Side-chain swaps in a minibinder against a kinase inhibitor protein

The surface that the binder covers on its target, a kinase inhibitor protein or one domain of it, is built mostly from loops. Prolines, isoleucines and a strand-borne tryptophan offer nonpolar patches, interspersed with exposed backbone and bordered by basic side chains. The binder has 66 residues, arranged as two helices joined by a loop.

Target sequence: MKKVIVLAAVIFVAANYISAKETGGGDMEITSPTFKHNEYIPAKYTCEGQDINPELVITGVPEGSKSLALIMDDPDAPIGVWVHWVVFDIPIVSRIAENSVPGKLGITNSGKKDYHGPCPPSGVHHYFFKIYALDAQLNLKEGITKGQLEKAMQGHIVAQAELLGLYKRK

Starting binder sequence: SLEELIYYMEYFMYMLNFFYNQYLENPGLADPEELEEFMRKMQKFIQMMMKMMEELLEELEEEKKK

Structure prediction before any mutation:
């Protein structure tokens, strides 16, 4: 009984992920002029520098999209996933400027509504900048968590992409 | 190492700040399931820091035996 329920939940999550990818066209990308996918993030954008967001470039946003949302997180933290940046109701743009607030802010694991730069306690960590194109504006209050944003995005995601950066403290 | 413990203590301070702002200052945004998961993560994190402190104490005792 419980194994069937767990399997059904896994299939449901996988089906929703596949469906969102197919509707998104697959061409959406997020990049940065300051580091390439799977390369080190410059210290400027981390706790060892100015702790500001890097410039990001977004291409391939599907026609008819109404807003963008962005989640930056690190799955390698000692306690699991550490949330570094939560932004939603971003206007449809091709560029997010360095050191900017491109939309409404959610709470990060720093306890603030901010960009919390990479600051791994040990080793090399993976930092994912996940961008979502949505068919609606969410109109939620600032200060929501990553989980609350993800719940609100369900059924609205028309495309998504990610940029991976690495960081290790000196 | 001591440096590594200091970095973990910084993470712990952020976790306390998150708890304060999300569950004490803004309870209307609180999700009980997220709170429960957060508390379990806190407990595990404290256990990790305690083990690191024990290892440092053992190193100090070995240094004194020289």
């Amino acid at each position: 009984m419980k194994k069937v329920i767990v399997l059904a939940a896994v299939i449901f999550v996988a089906a929703n992920y596949i469906s969102a990818k197919e509707t998104g066209g697959g061409d959406m990308e997020i990049t940065s002029p300051t580091f390439k996918h799977n390369e080190y993030i410059p210290a400027k954008y981390t706790c060892e520098g100015q702790d500001i967001n890097p410039e990001l470039v977004i291409t391939g946003v599907p026609e008819g999209s109404k807003s963008l949302a962005l989640i930056m997180d690190d799955p390698d933290a000692p306690i699991g996933v550490w949330v570094h940046w939560v932004v939603f109701d971003i206007p449809i743009v091709s560029r997010i400027a360095e050191n900017s607030v491109p939309g409404k802010l959610g709470i990060t694991n720093s306890g603030k509504k901010d960009y919390h730069g990479p600051c791994p306690p040990s080793g090399v960590h993976h930092y994912f900048f996940k961008i979502y194109a949505l068919d609606a504006q969410l109109n939620l209050k600032e200060g929501i968590t990553k989980g609350q944003l993800e719940k609100a995005m369900q059924g609205h995601i028309v495309a998504q992409a990610e940029l991976l950066g690495l960081y290790k403290r000196k | 190492s001591l440096e590594e413990l200091i970095y973990y203590m910084e993470y712990f301070m952020y976790m306390l700040n998150f708890f304060y702002n999300q569950y004490l200052e803004n309870p209307g945004l609180a999700d009980p399931e997220e709170l429960e998961e957060f508390m379990r993560k806190m407990q595990k994190f404290i256990q990790m820091m305690m083990k690191m402190m024990e290892e440092l104490l053992e190193e100090l005792e070995e240094e004194k035996k020289k």

All structures and effects described here are computed predictions, unconfirmed by experiment.

Initially, helix 1 makes most of the contacts. Binder Y7, Y8 and Y11 gather around target P121, binder Y11, Y14 and M15 meet target W82, and binder F18 lies along the target loop from I107 to G111. Helix 2 covers target P78 and I79. Each candidate is made from, and compared with, the working design, meaning the best so far. Swaps always refer to binder positions.

(1) Y14W+L24V probably improves binding, and by a large predicted margin. In helix 1, W14 keeps the tyrosine's contacts with target W82, S110 and H116 and also reaches C119. Position 24 has no stable contact before or after. Elsewhere, binder L29 gains target K141, and binder Y11 leaves target P78. Fuller packing by the larger indole is a plausible cause, although the swaps are not tested separately. Both are carried forward.

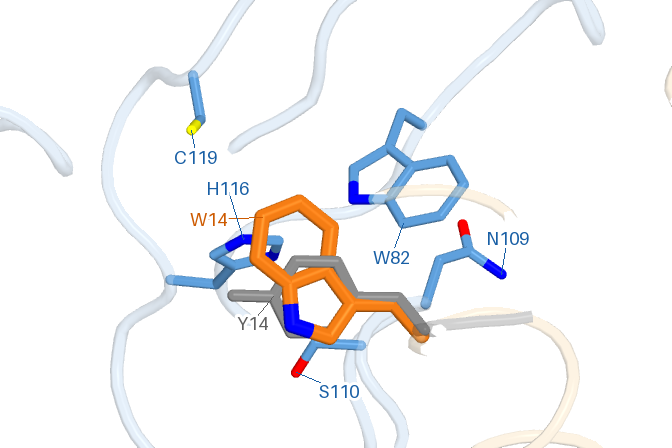
Y14W beside target W82, N109, S110, H116 and C119, with the old side chain gray, the new one orange and target residues blue. In every panel, a dashed line is a polar contact in that particular model; the text goes by what most predictions agree on, which may be fewer bonds.

(2) E10Y+K41I is predicted to render the binder less potent at binding the target. E10 in helix 1 forms a salt bridge with target R169, whereas Y10 finds no lasting partner. In helix 2, I41 rests against target I79, which the lysine only grazes. Binder E3 now pairs with target R169 and binder Y7 reaches target C119, but these gains apparently cannot replace the original bridge. The working design is unchanged.

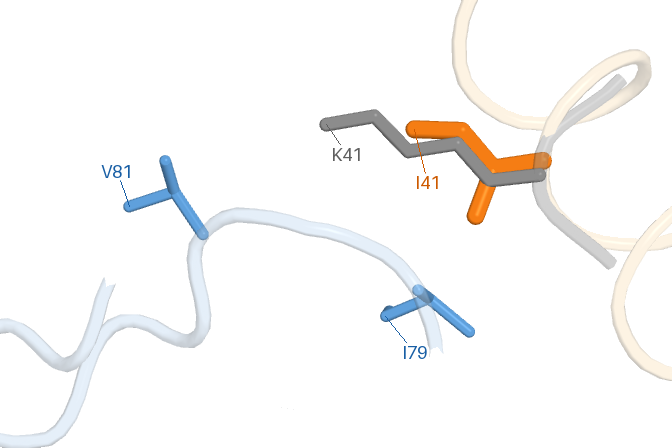
K41I with target I79 and V81.

(3) Consider E4D+D31P, which greatly worsens modelled binding. E4 lies against target S122 and hydrogen-bonds to it, while the shorter D4 only brushes P121 and S122. In the binder loop, P31 exchanges a salt bridge to target K151 for contact with Q148. Binder L29 and E34 also lose their packing against target K141 and T145, respectively, perhaps because proline constrains the loop. Neither swap is kept.

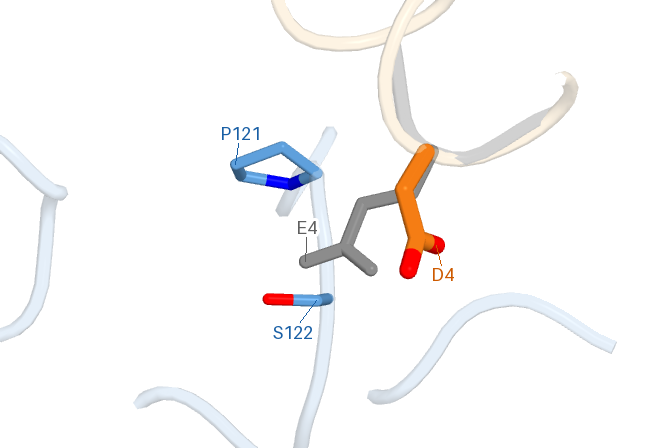
E4D with target P121 and S122.

(4) Where Y8M+E34T is made, the binder's predicted affinity falls sharply. M8 retains the tyrosine's partners, target P78 and P121. In helix 2, T34 loses the glutamate's hydrogen bond and packing with target T145, and binder L29 parts from target K141 and G143. Threonine may be too short to secure this end of the interface, and methionine may cover prolines less well than a flat ring. The candidate is set aside.

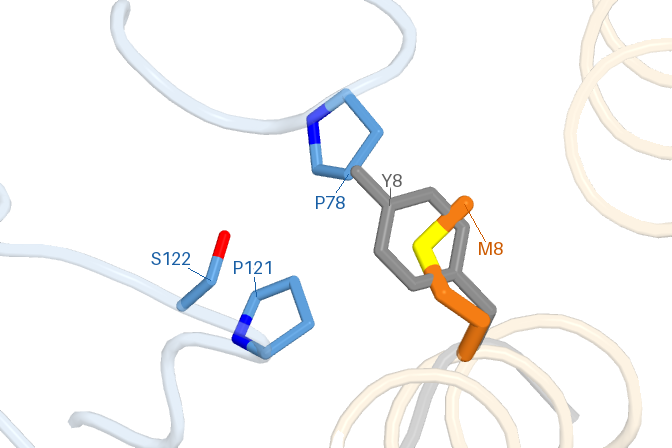
Y8M with target P78, P121 and S122.

(5) Y8R+E10D is expected to impair binding severely. In the working design, Y8 covers target P78 and P121, and E10 pairs with target R169. The candidate cannot be placed reliably, so its contacts are unknown. Arginine brings charge to a nonpolar patch and aspartate shortens the acid's reach, either of which could matter. Both are dropped.

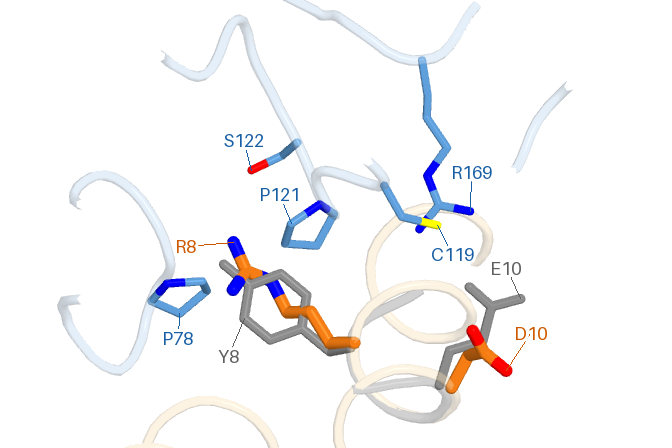
Y8R+E10D laid onto the working design's pose, with target P78, C119, P121, S122 and R169.

(6) E34L+F45Y renders the binder far less potent at binding the target in the prediction. These helix 2 positions previously meet target T145 (from E34) and target P78 and I79 (from F45), but no dependable arrangement emerges afterward. Leucine cannot supply the glutamate's hydrogen bond, and a tyrosine hydroxyl may be costly to bury against nonpolar residues. The working design stands.

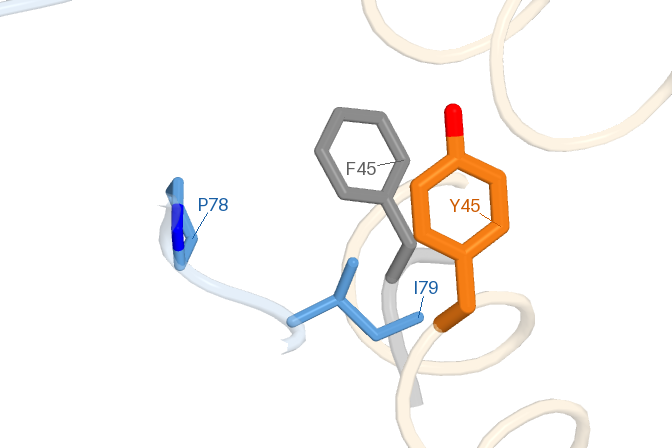
F45Y with target P78 and I79.

(7) Consider L29Y+E34D, which tends to worsen computed binding. In the binder loop, Y29 keeps the contact with target G143 and the backbone hydrogen bond to Q148, but lacks the leucine's contact with K141. D34 no longer holds target T145. Since aspartate preserves the charge, that contact seems to depend on side-chain length. Either loss could contribute, and neither swap is retained.

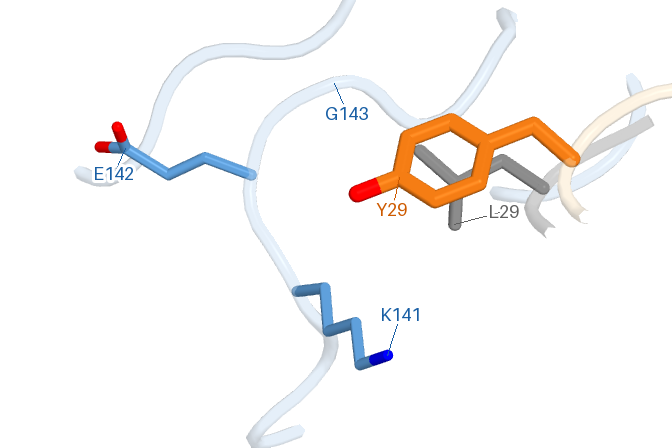
L29Y with target K141, E142 and G143.

(8) Where Y8F+Y11R is made, modelled affinity drops steeply, and the binder's position becomes uncertain. F8 removes only a hydroxyl from the ring that covers target P78 and P121. R11 is the more drastic change, replacing a tyrosine that lies against target W82, C119 and P121 and hydrogen-bonds to the C119 backbone. Chemistry makes it the likelier cause, though it is not isolated. The pair is discarded.

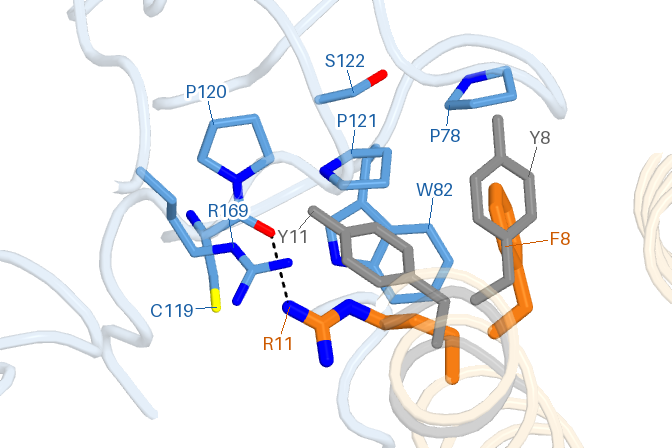
Y8F+Y11R with target P78, W82, C119, P120, P121, S122 and R169.

(9) F18Y+E34D probably impairs binding, according to the prediction. Y18 meets target I107, N109 and G111 just as the phenylalanine does. D34 again loses target T145, and binder L29 loses target K141. The resemblance to candidate 7 suggests that the shortened acid is responsible. The working design remains that of candidate 1.

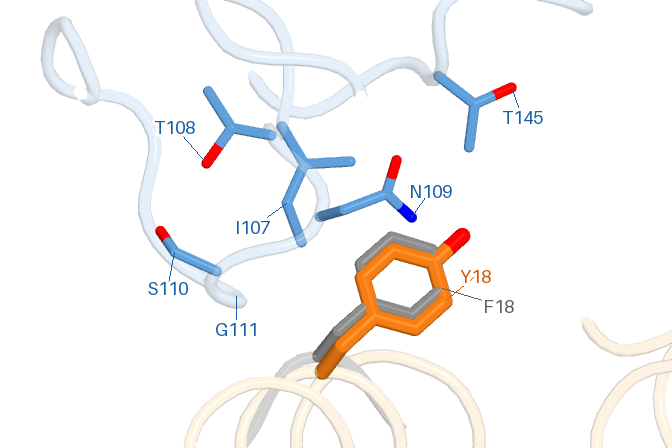
F18Y with target I107, T108, N109, S110, G111 and T145.

(10) F18Y+K41R is predicted to render the binder neither more nor less potent at binding the target. Y18 keeps the ring's contacts and adds target T108, while R41 settles against target I79 more fully than lysine does. The extra contacts bring no evident benefit, and the swaps are not adopted. The apparent tolerance of Y18 does, however, strengthen the case against E34D in candidate 9.

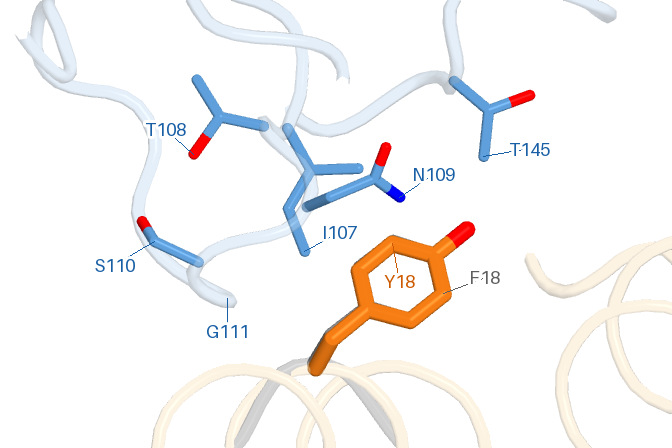
F18Y beside target I107 through G111 and T145.

(11) Consider Y7D+D31Y, which makes predicted binding much worse. Beforehand, Y7 lies across target P121 and R169, and D31 forms a salt bridge with target K151. The new complex is too uncertain to assign contacts. One swap removes a broad packing surface and the other a complementary charge, so both ends of the interface may suffer. Neither is carried forward.

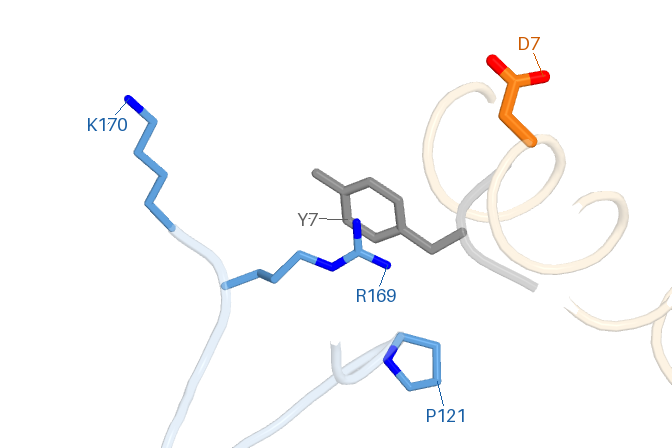
Y7D laid onto the working design's pose, with target P121, R169 and K170.

(12) Where E4Q+Q22K is made, computed affinity is roughly preserved. Q4 loses the hydrogen bond to target S122 and keeps only a glancing contact. Late in helix 1, K22 retains target I107, adds T145, and hydrogen-bonds to Q148 and the G143 backbone. A loss and a gain may cancel, or both positions may matter little. The working design is unchanged.

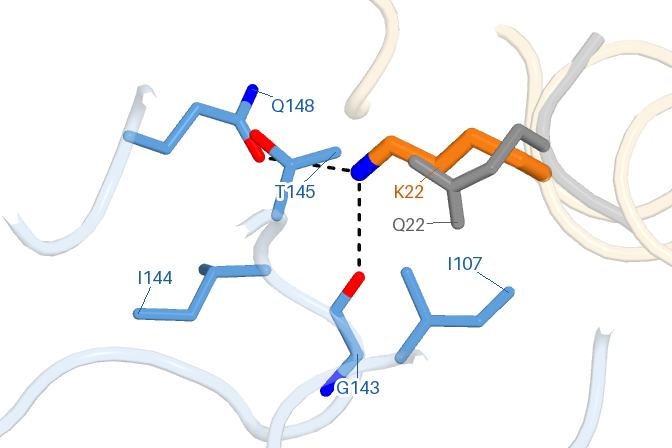
Q22K with target I107, G143, I144, T145 and Q148.

(13) Y7G+D31E is expected to impair binding. Lacking a side chain, G7 loses target R169 and scarcely meets P121. E31 keeps its charge but gives up the bridge to target K151, only skimming Q148. Binder L29 leaves target K141 and G143, although binder Y11 regains target P78. The missing ring, glycine's low helix propensity and a poorer loop fit are all possible causes. The candidate is not kept.

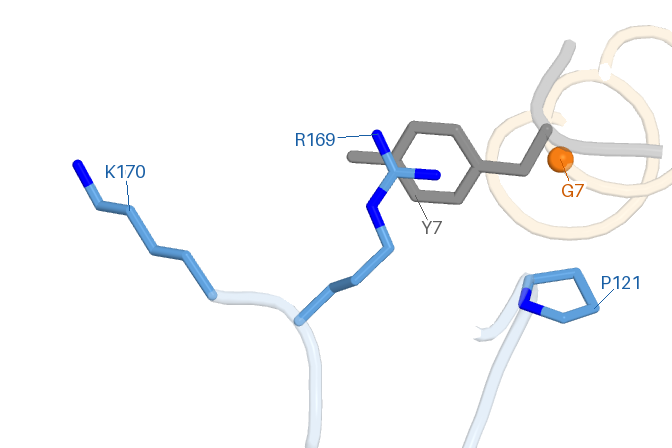
Y7G with target P121, R169 and K170.

(14) E3K+K51E renders the binder more potent at binding the target, as modelled. Near the start of helix 1, E3 has no persistent partner, whereas K3 hydrogen-bonds to the backbone of target K170. Position 51 in helix 2 makes no stable contact in either form. A long amine-bearing side chain reaching exposed backbone is the visible explanation, but an indirect contribution from E51 is possible. Both swaps enter the working design.

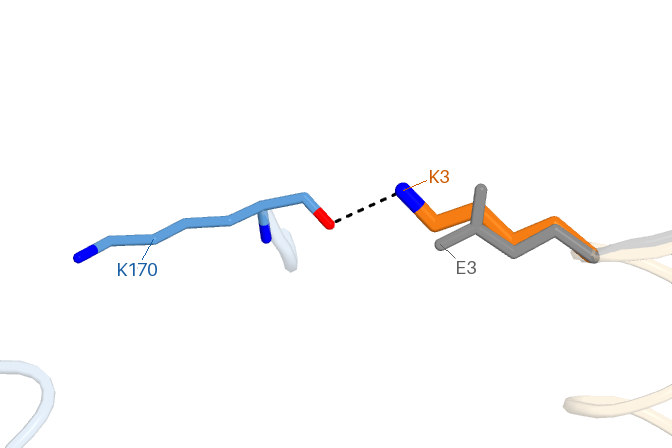
E3K with target K170.

(15) Consider Q22L+L56V, which tends to leave predicted binding alone. Q22 rests on target I107, while L22 makes only faint contact with I107, G143 and T145. Binder N21 also loses target I107. Position 56 in helix 2 has no regular partner with either side chain. The contacts surrendered here seem dispensable, and the working design remains that of candidate 14.

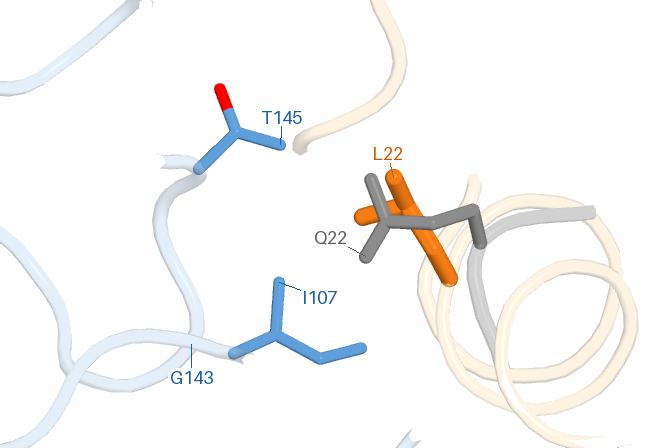
Q22L with target I107, G143 and T145.

(16) Where Q22L+G28E is made, predicted affinity climbs. L22 and binder N21 behave as in candidate 15. In the loop, G28 has no stable contact, but E28 lightly approaches target K141, and binder F18 gains target T108. The comparison with candidate 15 points toward G28E. Attraction to the lysine or reduced loop flexibility could help, though so slight a contact does not establish the cause. Both swaps are carried forward.

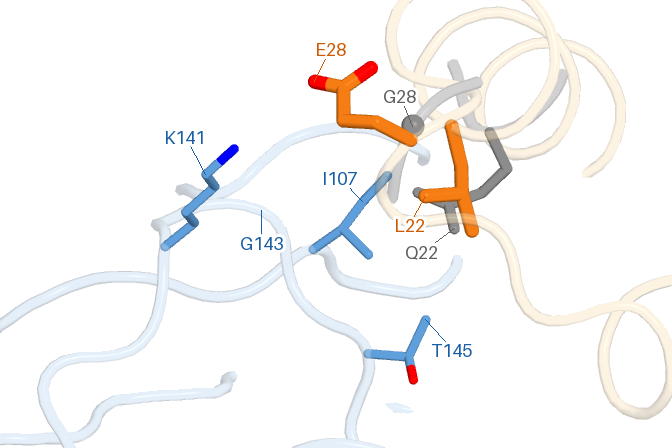
Q22L+G28E with target I107, K141, G143 and T145.

(17) F18E+E34D probably impairs binding, with a large computed loss. In the working design, F18 covers target I107, T108, N109 and G111, and E34 holds target T145. The candidate yields no trustworthy binding geometry. Because the other E34D candidates suffer less, replacing a packed ring with a carboxylate likely adds its own penalty. The swaps are rejected.

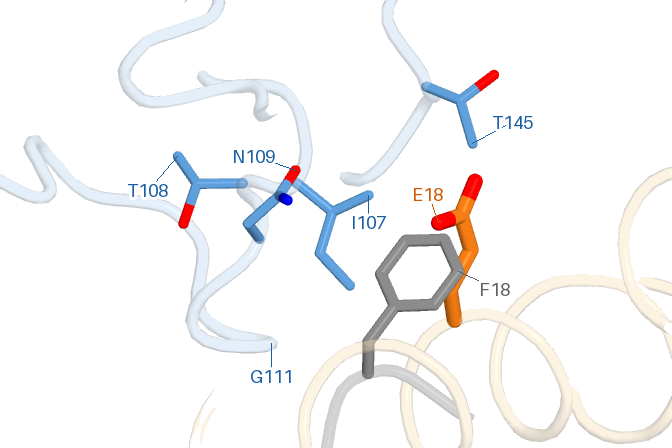
F18E with target I107, T108, N109, G111 and T145.

(18) Y7E+E10K is predicted to render the binder far less potent at binding the target. E7 still touches target P121 and replaces the ring's packing on R169 with a salt bridge. K10, however, puts a positive charge beside that arginine in place of the original bridge, and binder K3 loses its bond to target K170. The relocated acid apparently cannot offset the repulsion and the missing ring. Neither swap is kept.

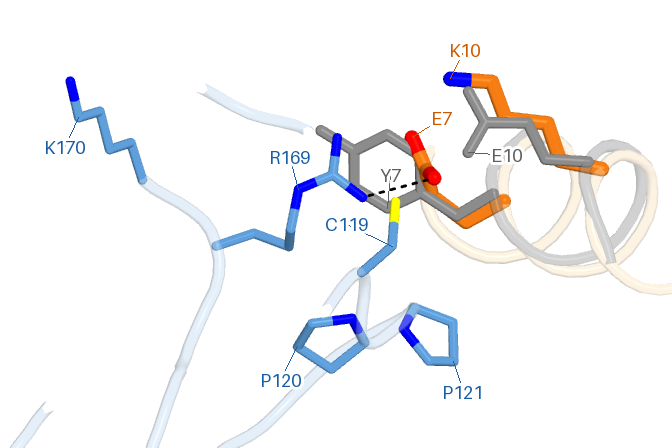
Y7E+E10K with target C119, P120, P121, R169 and K170.

The best design overall is candidate 16, which carries E3K+Y14W+Q22L+L24V+G28E+K51E. Its interface is modelled with confidence, and its predicted binding is far better than that of the starting design.

Final binder sequence: SLKELIYYMEYFMWMLNFFYNLYVENPELADPEELEEFMRKMQKFIQMMMEMMEELLEELEEEKKK

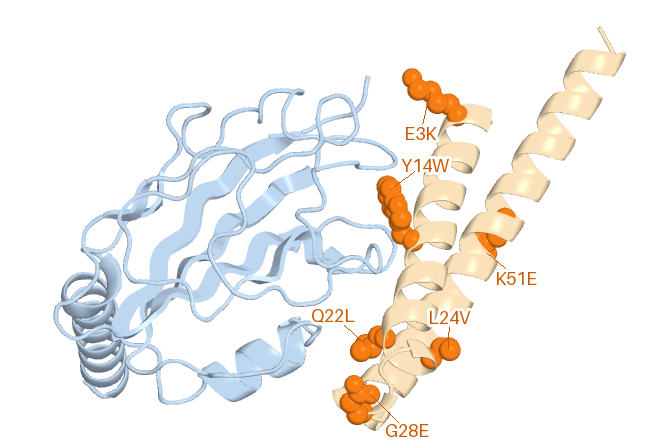
The whole final complex, with the target pale blue, the binder pale orange and side chains that differ from the start as orange spheres.

For this target, the predictions favor an aromatic face on helix 1. Binder Y7, Y8 and Y11 surround target P121, and binder W14, part of the largest gain, spans target W82, S110, H116 and C119. Binder position 18 appears to accept phenylalanine or tyrosine against the target loop from I107 to G111. Nonpolar binder M15, F45 and M48 cover the patch at target P78 and I79, while binder N17 and N21 bond to target backbone, although of these only F45 is varied.

Around this core, the predictions favor side chains of suitable charge and reach: binder E10 for target R169, binder E34 for target T145, and binder K3 for the target K170 backbone. In the binder loop, they favor keeping L29 and D31 and placing E28 near target K141. Binder position 22 appears permissive. They disfavor charged residues or glycine in place of the core aromatics, shorter or nonpolar residues at position 34, and a positive charge at position 10. Because every candidate carries paired swaps, these preferences are inferences, best supported where different pairings agree.